# Fitting a minibinder to a helix and strand edge of a Giovannonibacteria protein

The target is an ATPase/histidine kinase/DNA gyrase B/HSP90 domain protein from Candidatus Giovannonibacteria, possibly just one domain of it: MKKILIIDDDRDFSRLLIGLLSKKYKIFAAYDGEEGLLKTNEIKPDLIILDLKMPKMNGIEFLKKIQTGNQTGELPIPILIVSNLDDTEKISEGIALGVRGYIIKSEENFLTIEQDIDRILL

The starting design is a 64-residue minibinder: MNRAELLRFFLHQVRRFLKARGLSLRELEKATMDGDVMTLEVRKYVFIPNFKRKTLFIERRPRQ

The binder's helix 1 lies along the target helix carrying Thr88, Ile91, Ser92 and Ile95. Its strand 4 pairs with the target's backbone at Arg100 and Tyr102, and the preceding loop reaches the target's Asn109, Thr112 and Asp116. All structures and binding outcomes here are computed, not measured. Each variant is compared with the baseline, the best design up to that point.

## Helix 1 and the end of strand 4

Arg16Lys shortens a binder side chain that forms a salt bridge with the target's Glu89. Applied to the starting design, it is predicted to disfavor binding, and no reliable pose emerges. Lysine keeps the charge, so reach or hydrogen-bond geometry may matter, but this is uncertain.

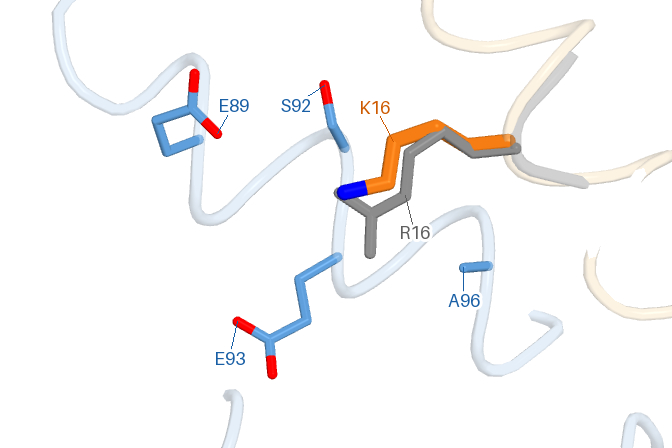
Arg16Lys near Glu89 and Ser92, with the old side chain gray, the new one orange and target residues blue. The close-ups each come from a single predicted structure, whose polar contacts are dashed; the text counts only contacts that most of the models share.

Phe9Met replaces a ring resting against the target's Leu85, Thr88 and Ile91. The binder is expected to bind more tightly, and this becomes the baseline. Methionine touches only Thr88, and the binder's Met1 leaves Leu85, so the contacts do not explain the gain.

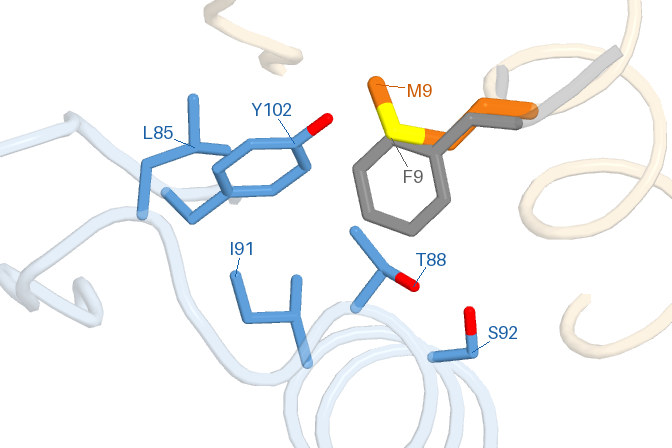
Phe9Met beside the target's Leu85, Thr88 and Ile91.

Glu59Gln neutralizes the binder's salt-bridge partner for the target's Arg119. Predicted binding deteriorates. Glutamine finds no lasting contact, and although the binder's Arg16 now meets Ser92, the charge pair was probably worth more.

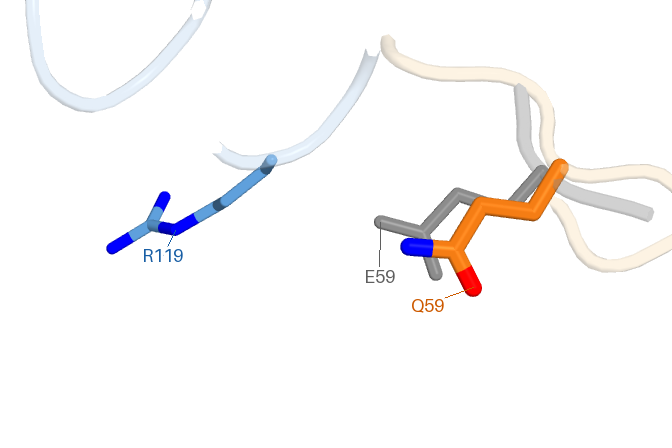
Glu59Gln beside the target's Arg119.

## The loop leading into strand 4

Lys52Arg+Arg53Gln+Phe57Ile+Ile58Met changes four binder residues. On the target, Lys52 grazes Glu108; Arg53 engages Asn109, Thr112 and Asp116; Phe57 lies against Leu80, Ile103 and Asp116; and Ile58 touches Ile95 while pairing with Arg100's backbone. The modelled effect is a large reduction in binding, with no dependable pose. Blame cannot be assigned to one replacement.

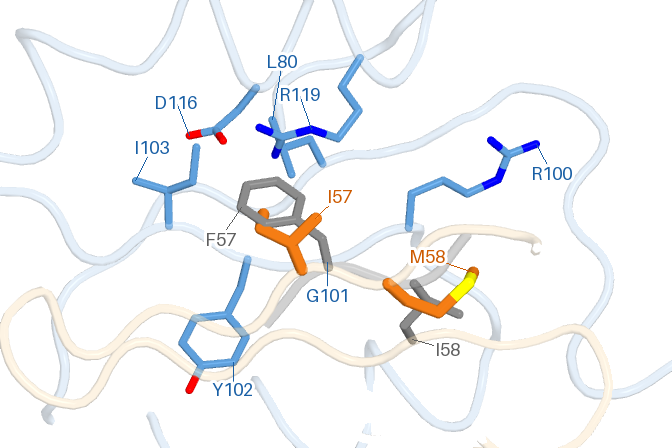
Phe57Ile+Ile58Met, part of this variant, near the target's Leu80, Arg100, Ile103 and Asp116.

Arg53Asn alters only the arginine that hydrogen-bonds to the target's Asn109 and Thr112 and forms a salt bridge with Asp116. The predicted hold is much weaker, and the binder cannot be placed with confidence. A short, neutral amide probably cannot sustain that network.

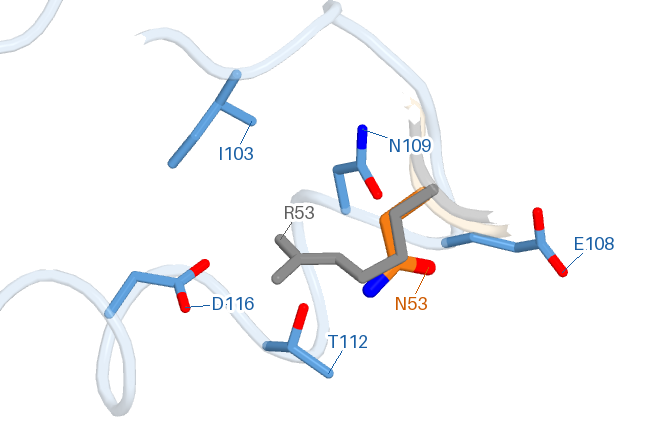
Arg53Asn near the target's Asn109, Thr112 and Asp116.

## Around the target's Ile95, Tyr102 and Ile103

In Met9Tyr+Gln13Leu, the outgoing methionine touches the target's Thr88, while the glutamine meets Ser92 and Ile95 and hydrogen-bonds to Tyr102. The pair disfavors binding in the prediction. Tyr9 bonds to Thr88's backbone and reaches Tyr102, and Leu13 adds Ile91, but the binder's Leu56 loses Ile95. The larger ring may shift the helix, though neither replacement is isolated.

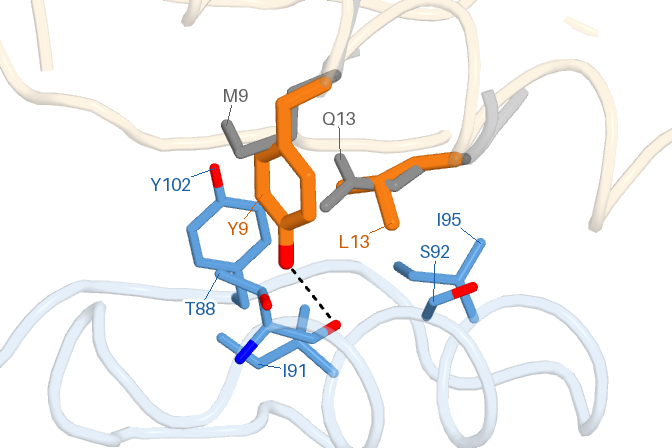
Met9Tyr+Gln13Leu against the target's Thr88, Ile91, Ile95 and Tyr102.

Leu56Glu puts a charge where the binder's leucine nestles against the target's Ile95 and Tyr102, pairing with the latter's backbone. This variant is expected to bind far less tightly and has no trustworthy pose. Burying a carboxylate on this nonpolar patch is probably costly.

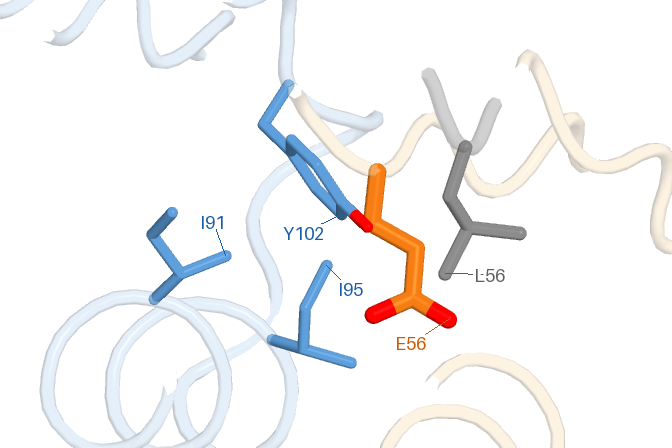
Leu56Glu laid onto the earlier design's pose, near the target's Ile91, Ile95 and Tyr102.

Gln13Glu keeps the shape of the binder residue that meets the target's Ser92, Ile95 and Tyr102, but makes it acidic. Computed binding deteriorates sharply, leaving the pose uncertain. The same patch again seems intolerant of negative charge.

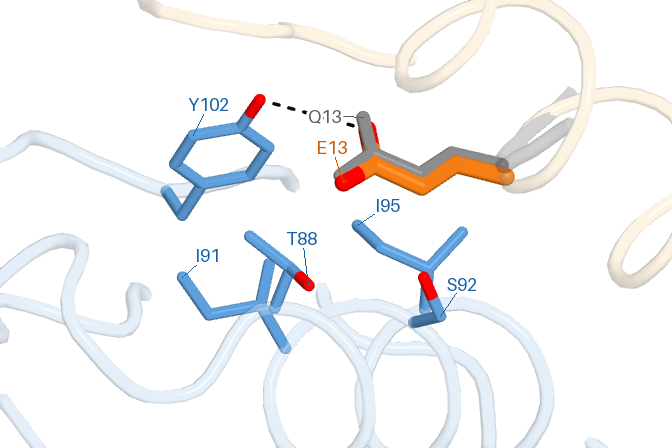
Gln13Glu near the target's Ser92, Ile95 and Tyr102.

Thr55Ala trims a binder residue resting on the target's Ile103. The predicted effect is to improve binding, so it joins Met9 in the baseline. Alanine keeps the Ile103 contact, while Met9 slips off Thr88. Removing a branched, polar side chain may ease the fit between the strands.

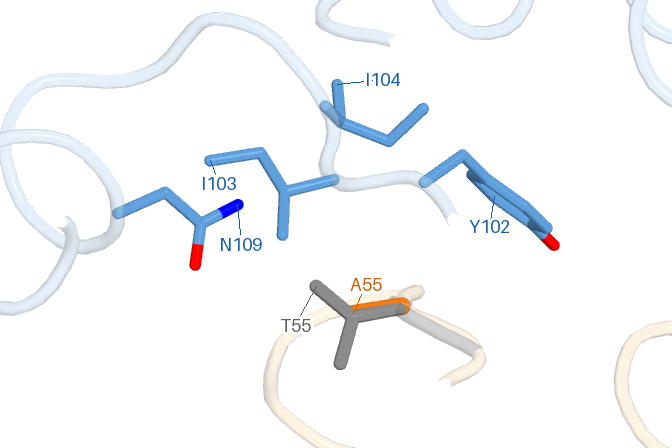
Thr55Ala beside the target's Ile103.

Phe57Tyr adds a hydroxyl to the binder ring lodged among the target's Leu80, Ile103 and Asp116. The modelled hold is much weaker, with no convincing pose. The pocket may lack room or a bonding partner for the hydroxyl.

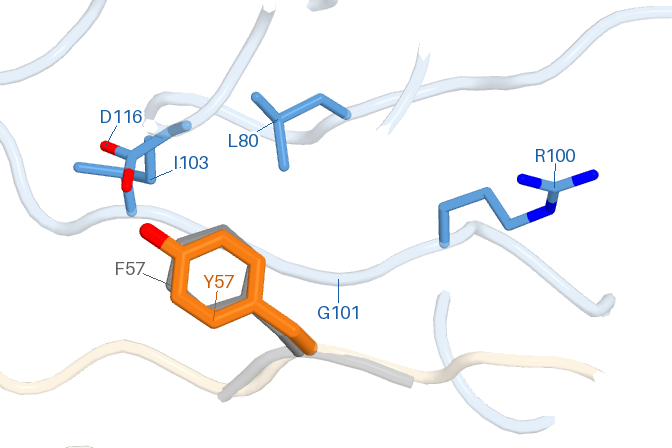
Phe57Tyr among the target's Leu80, Ile103 and Asp116.

Gln13Leu+Leu56Phe changes two binder residues touching the target's Tyr102: the glutamine hydrogen-bonds to it and also meets Ser92 and Ile95, while the leucine pairs with its backbone. Together they are predicted to favor binding, and both enter the baseline. Leu13 covers Ile91, Ser92 and Ile95, and Phe56 spans Ile95 and Tyr102 with the pairing intact. The binder's Met9 regains Thr88, and Arg16 bonds to Ser92. Fuller nonpolar packing plausibly outweighs the lost glutamine hydrogen bond, though the credit belongs to the pair.

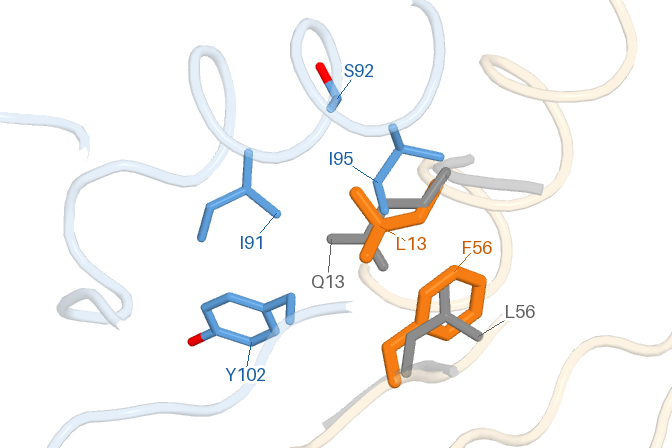
Gln13Leu+Leu56Phe against the target's Ile91, Ser92, Ile95 and Tyr102.

## Along helix 1

Arg21Ala removes the binder side chain that hydrogen-bonds to the backbone of the target's Ala96. The binder is expected to bind far less tightly. Alanine makes no persistent contact, suggesting that this bond anchors the end of the helix.

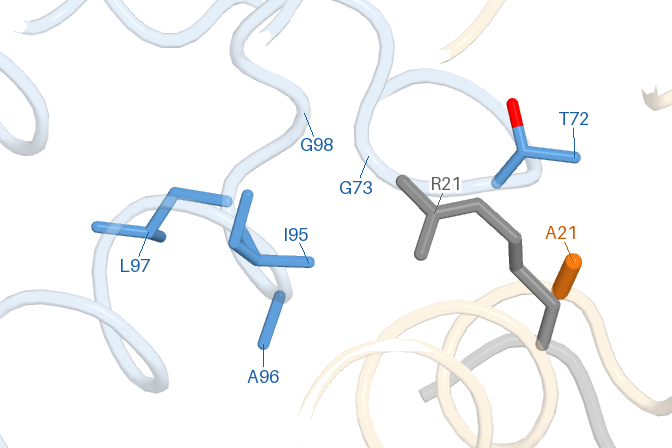
Arg21Ala near the target's Gly73 and Ala96.

Phe10Tyr alters a binder ring with no regular target contact. Predicted binding holds about steady, and the baseline stays. Tyrosine reaches the target's Tyr102 and the binder's Arg21 touches Gly73, but these additions apparently contribute little.

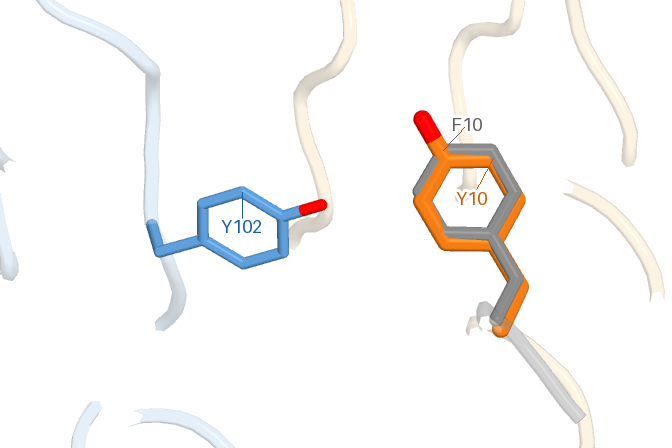
Phe10Tyr beside the target's Tyr102.

Arg21Gln puts a neutral hydrogen-bond donor in place of the binder's link to the target's Ala96 backbone. It greatly reduces computed binding. Glutamine only brushes Thr72 and Gly73. Taken with the alanine result, this suggests a need for arginine's length and perhaps its charge.

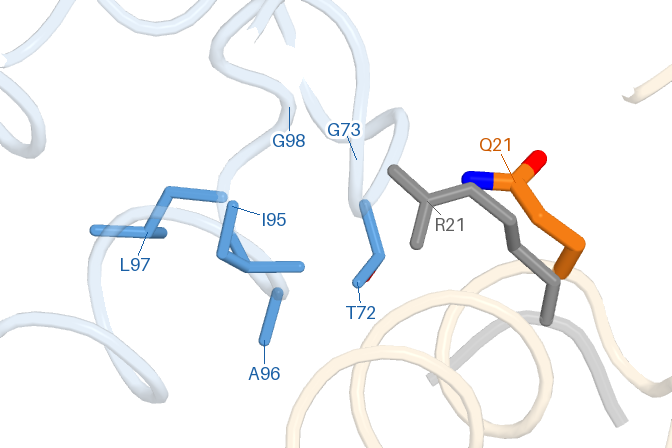
Arg21Gln near the target's Thr72, Gly73 and Ala96.

Arg16Gln replaces a binder arginine that now engages both Glu89 and Ser92 on the target. The predicted hold is essentially unchanged, and arginine stays. Glutamine retains only a contact with Ser92. The salt bridge thus looks dispensable here, and its loss is a doubtful explanation for the lysine result on the starting design.

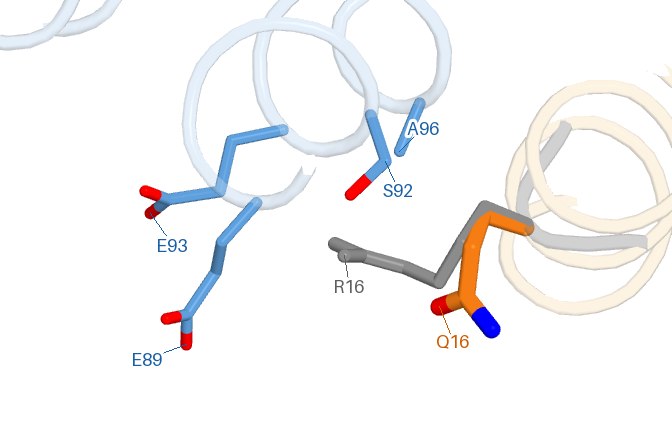
Arg16Gln near the target's Glu89 and Ser92.

## Strand 4 and the first turns of helix 1

Phe57Met substitutes a flexible chain for the binder ring contacting the target's Leu80, Ile103 and Asp116. It strongly disfavors binding in the model. Methionine keeps Leu80 and finds Ile120, but loses the other two. Since tyrosine also fares poorly, the pocket seems to require phenylalanine's particular shape.

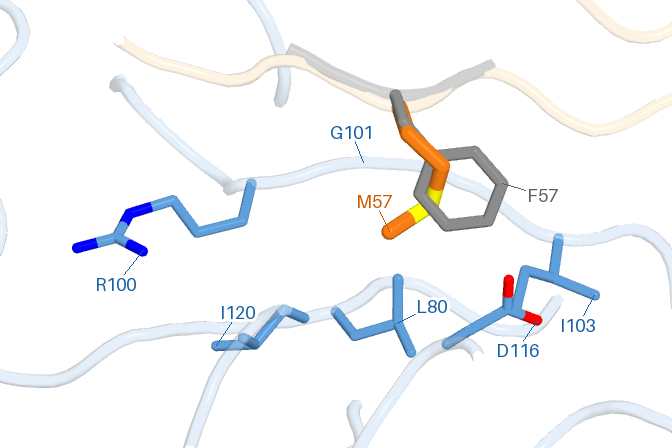
Phe57Met among the target's Leu80, Ile103, Asp116 and Ile120.

In Met9Phe+Phe10Tyr+Leu23Ile+Arg63His, only the methionine starts with lasting target contacts, to Leu85 and Thr88. This variant is expected to bind more tightly, and all four replacements enter the baseline. Phe9 meets Thr88 and Ile91, while the other three stay clear of the target. The ring may suit the remodelled neighborhood around Leu13, but nothing isolates its contribution.

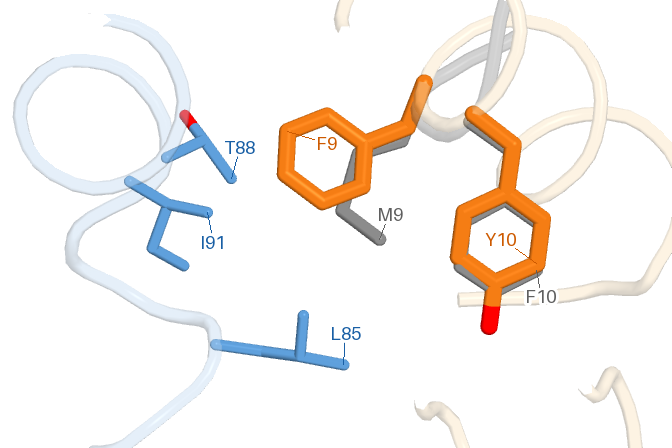
Met9Phe+Phe10Tyr, part of this variant, near the target's Leu85, Thr88 and Ile91.

Phe9Ser+Ala55Met shrinks the binder residue on the target's Thr88 and Ile91 and enlarges the one on Ile103. Predicted binding deteriorates badly, and no pose is reliable. Lost nonpolar cover, crowding between the strands, or both could be responsible.

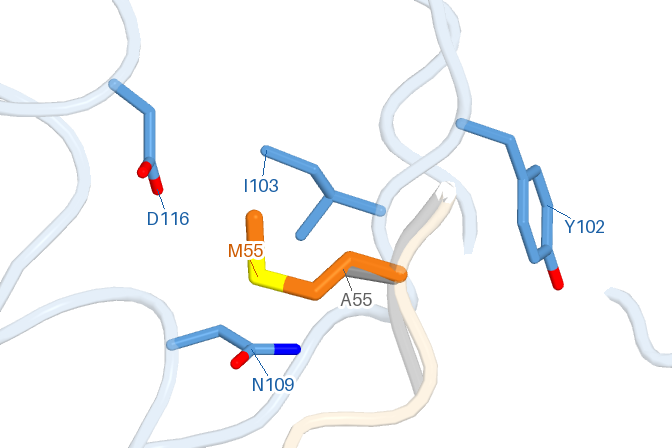
Ala55Met, part of this variant, near the target's Tyr102 and Ile103.

Phe56Pro replaces the binder residue that rests on the target's Ile95 and pairs with Tyr102's backbone. It greatly reduces modelled binding, and the binder has no settled placement. Proline lacks the amide hydrogen used in strand pairing, so it probably disrupts the sheet as well as removing the aromatic contact.

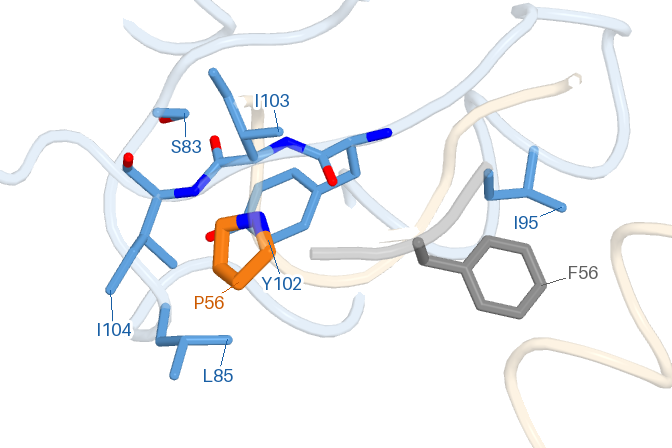
Phe56Pro laid onto the earlier design's pose, near the target's Ile95, Tyr102 and Ile103.

## What this target wants

The best design overall carries Phe10Tyr+Gln13Leu+Leu23Ile+Thr55Ala+Leu56Phe+Arg63His, with position 9 back at phenylalanine. It has a confidently modelled interface and is predicted to bind far better than the start: MNRAELLRFYLHLVRRFLKARGISLRELEKATMDGDVMTLEVRKYVFIPNFKRKAFFIERRPHQ

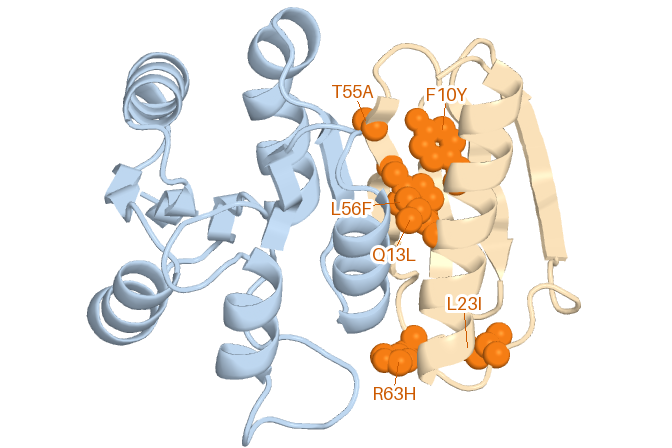
The final complex, target pale blue and binder pale orange, with side chains that differ from the start as orange spheres.

The predictions favor a binder strand paired with the target's Arg100 and Tyr102 through positions 58 and 56, beside a nonpolar cover for Ile91 and Ile95. The binder's Leu13 and Phe56 supply that cover together, supported by Phe17, Ile58 and phenylalanine or methionine at position 9, depending on context. On the strand's other face, the predictions favor a small alanine at 55 against the target's Ile103, and phenylalanine at 57 between Leu80 and Ile103.

Around this core, the favored polar anchors are the binder's Arg21 to the target's Ala96 backbone, Arg53 to Asn109, Thr112 and Asp116, and Glu59 to Arg119. Position 10 accepts either phenylalanine or tyrosine, and position 16 accepts glutamine in a later baseline, although lysine fares worse in the starting one. The predictions argue against glutamate at 13 or 56, proline at 56, tyrosine or methionine at 57, shorter neutral residues at 21 or 53, and removing the charge at 59.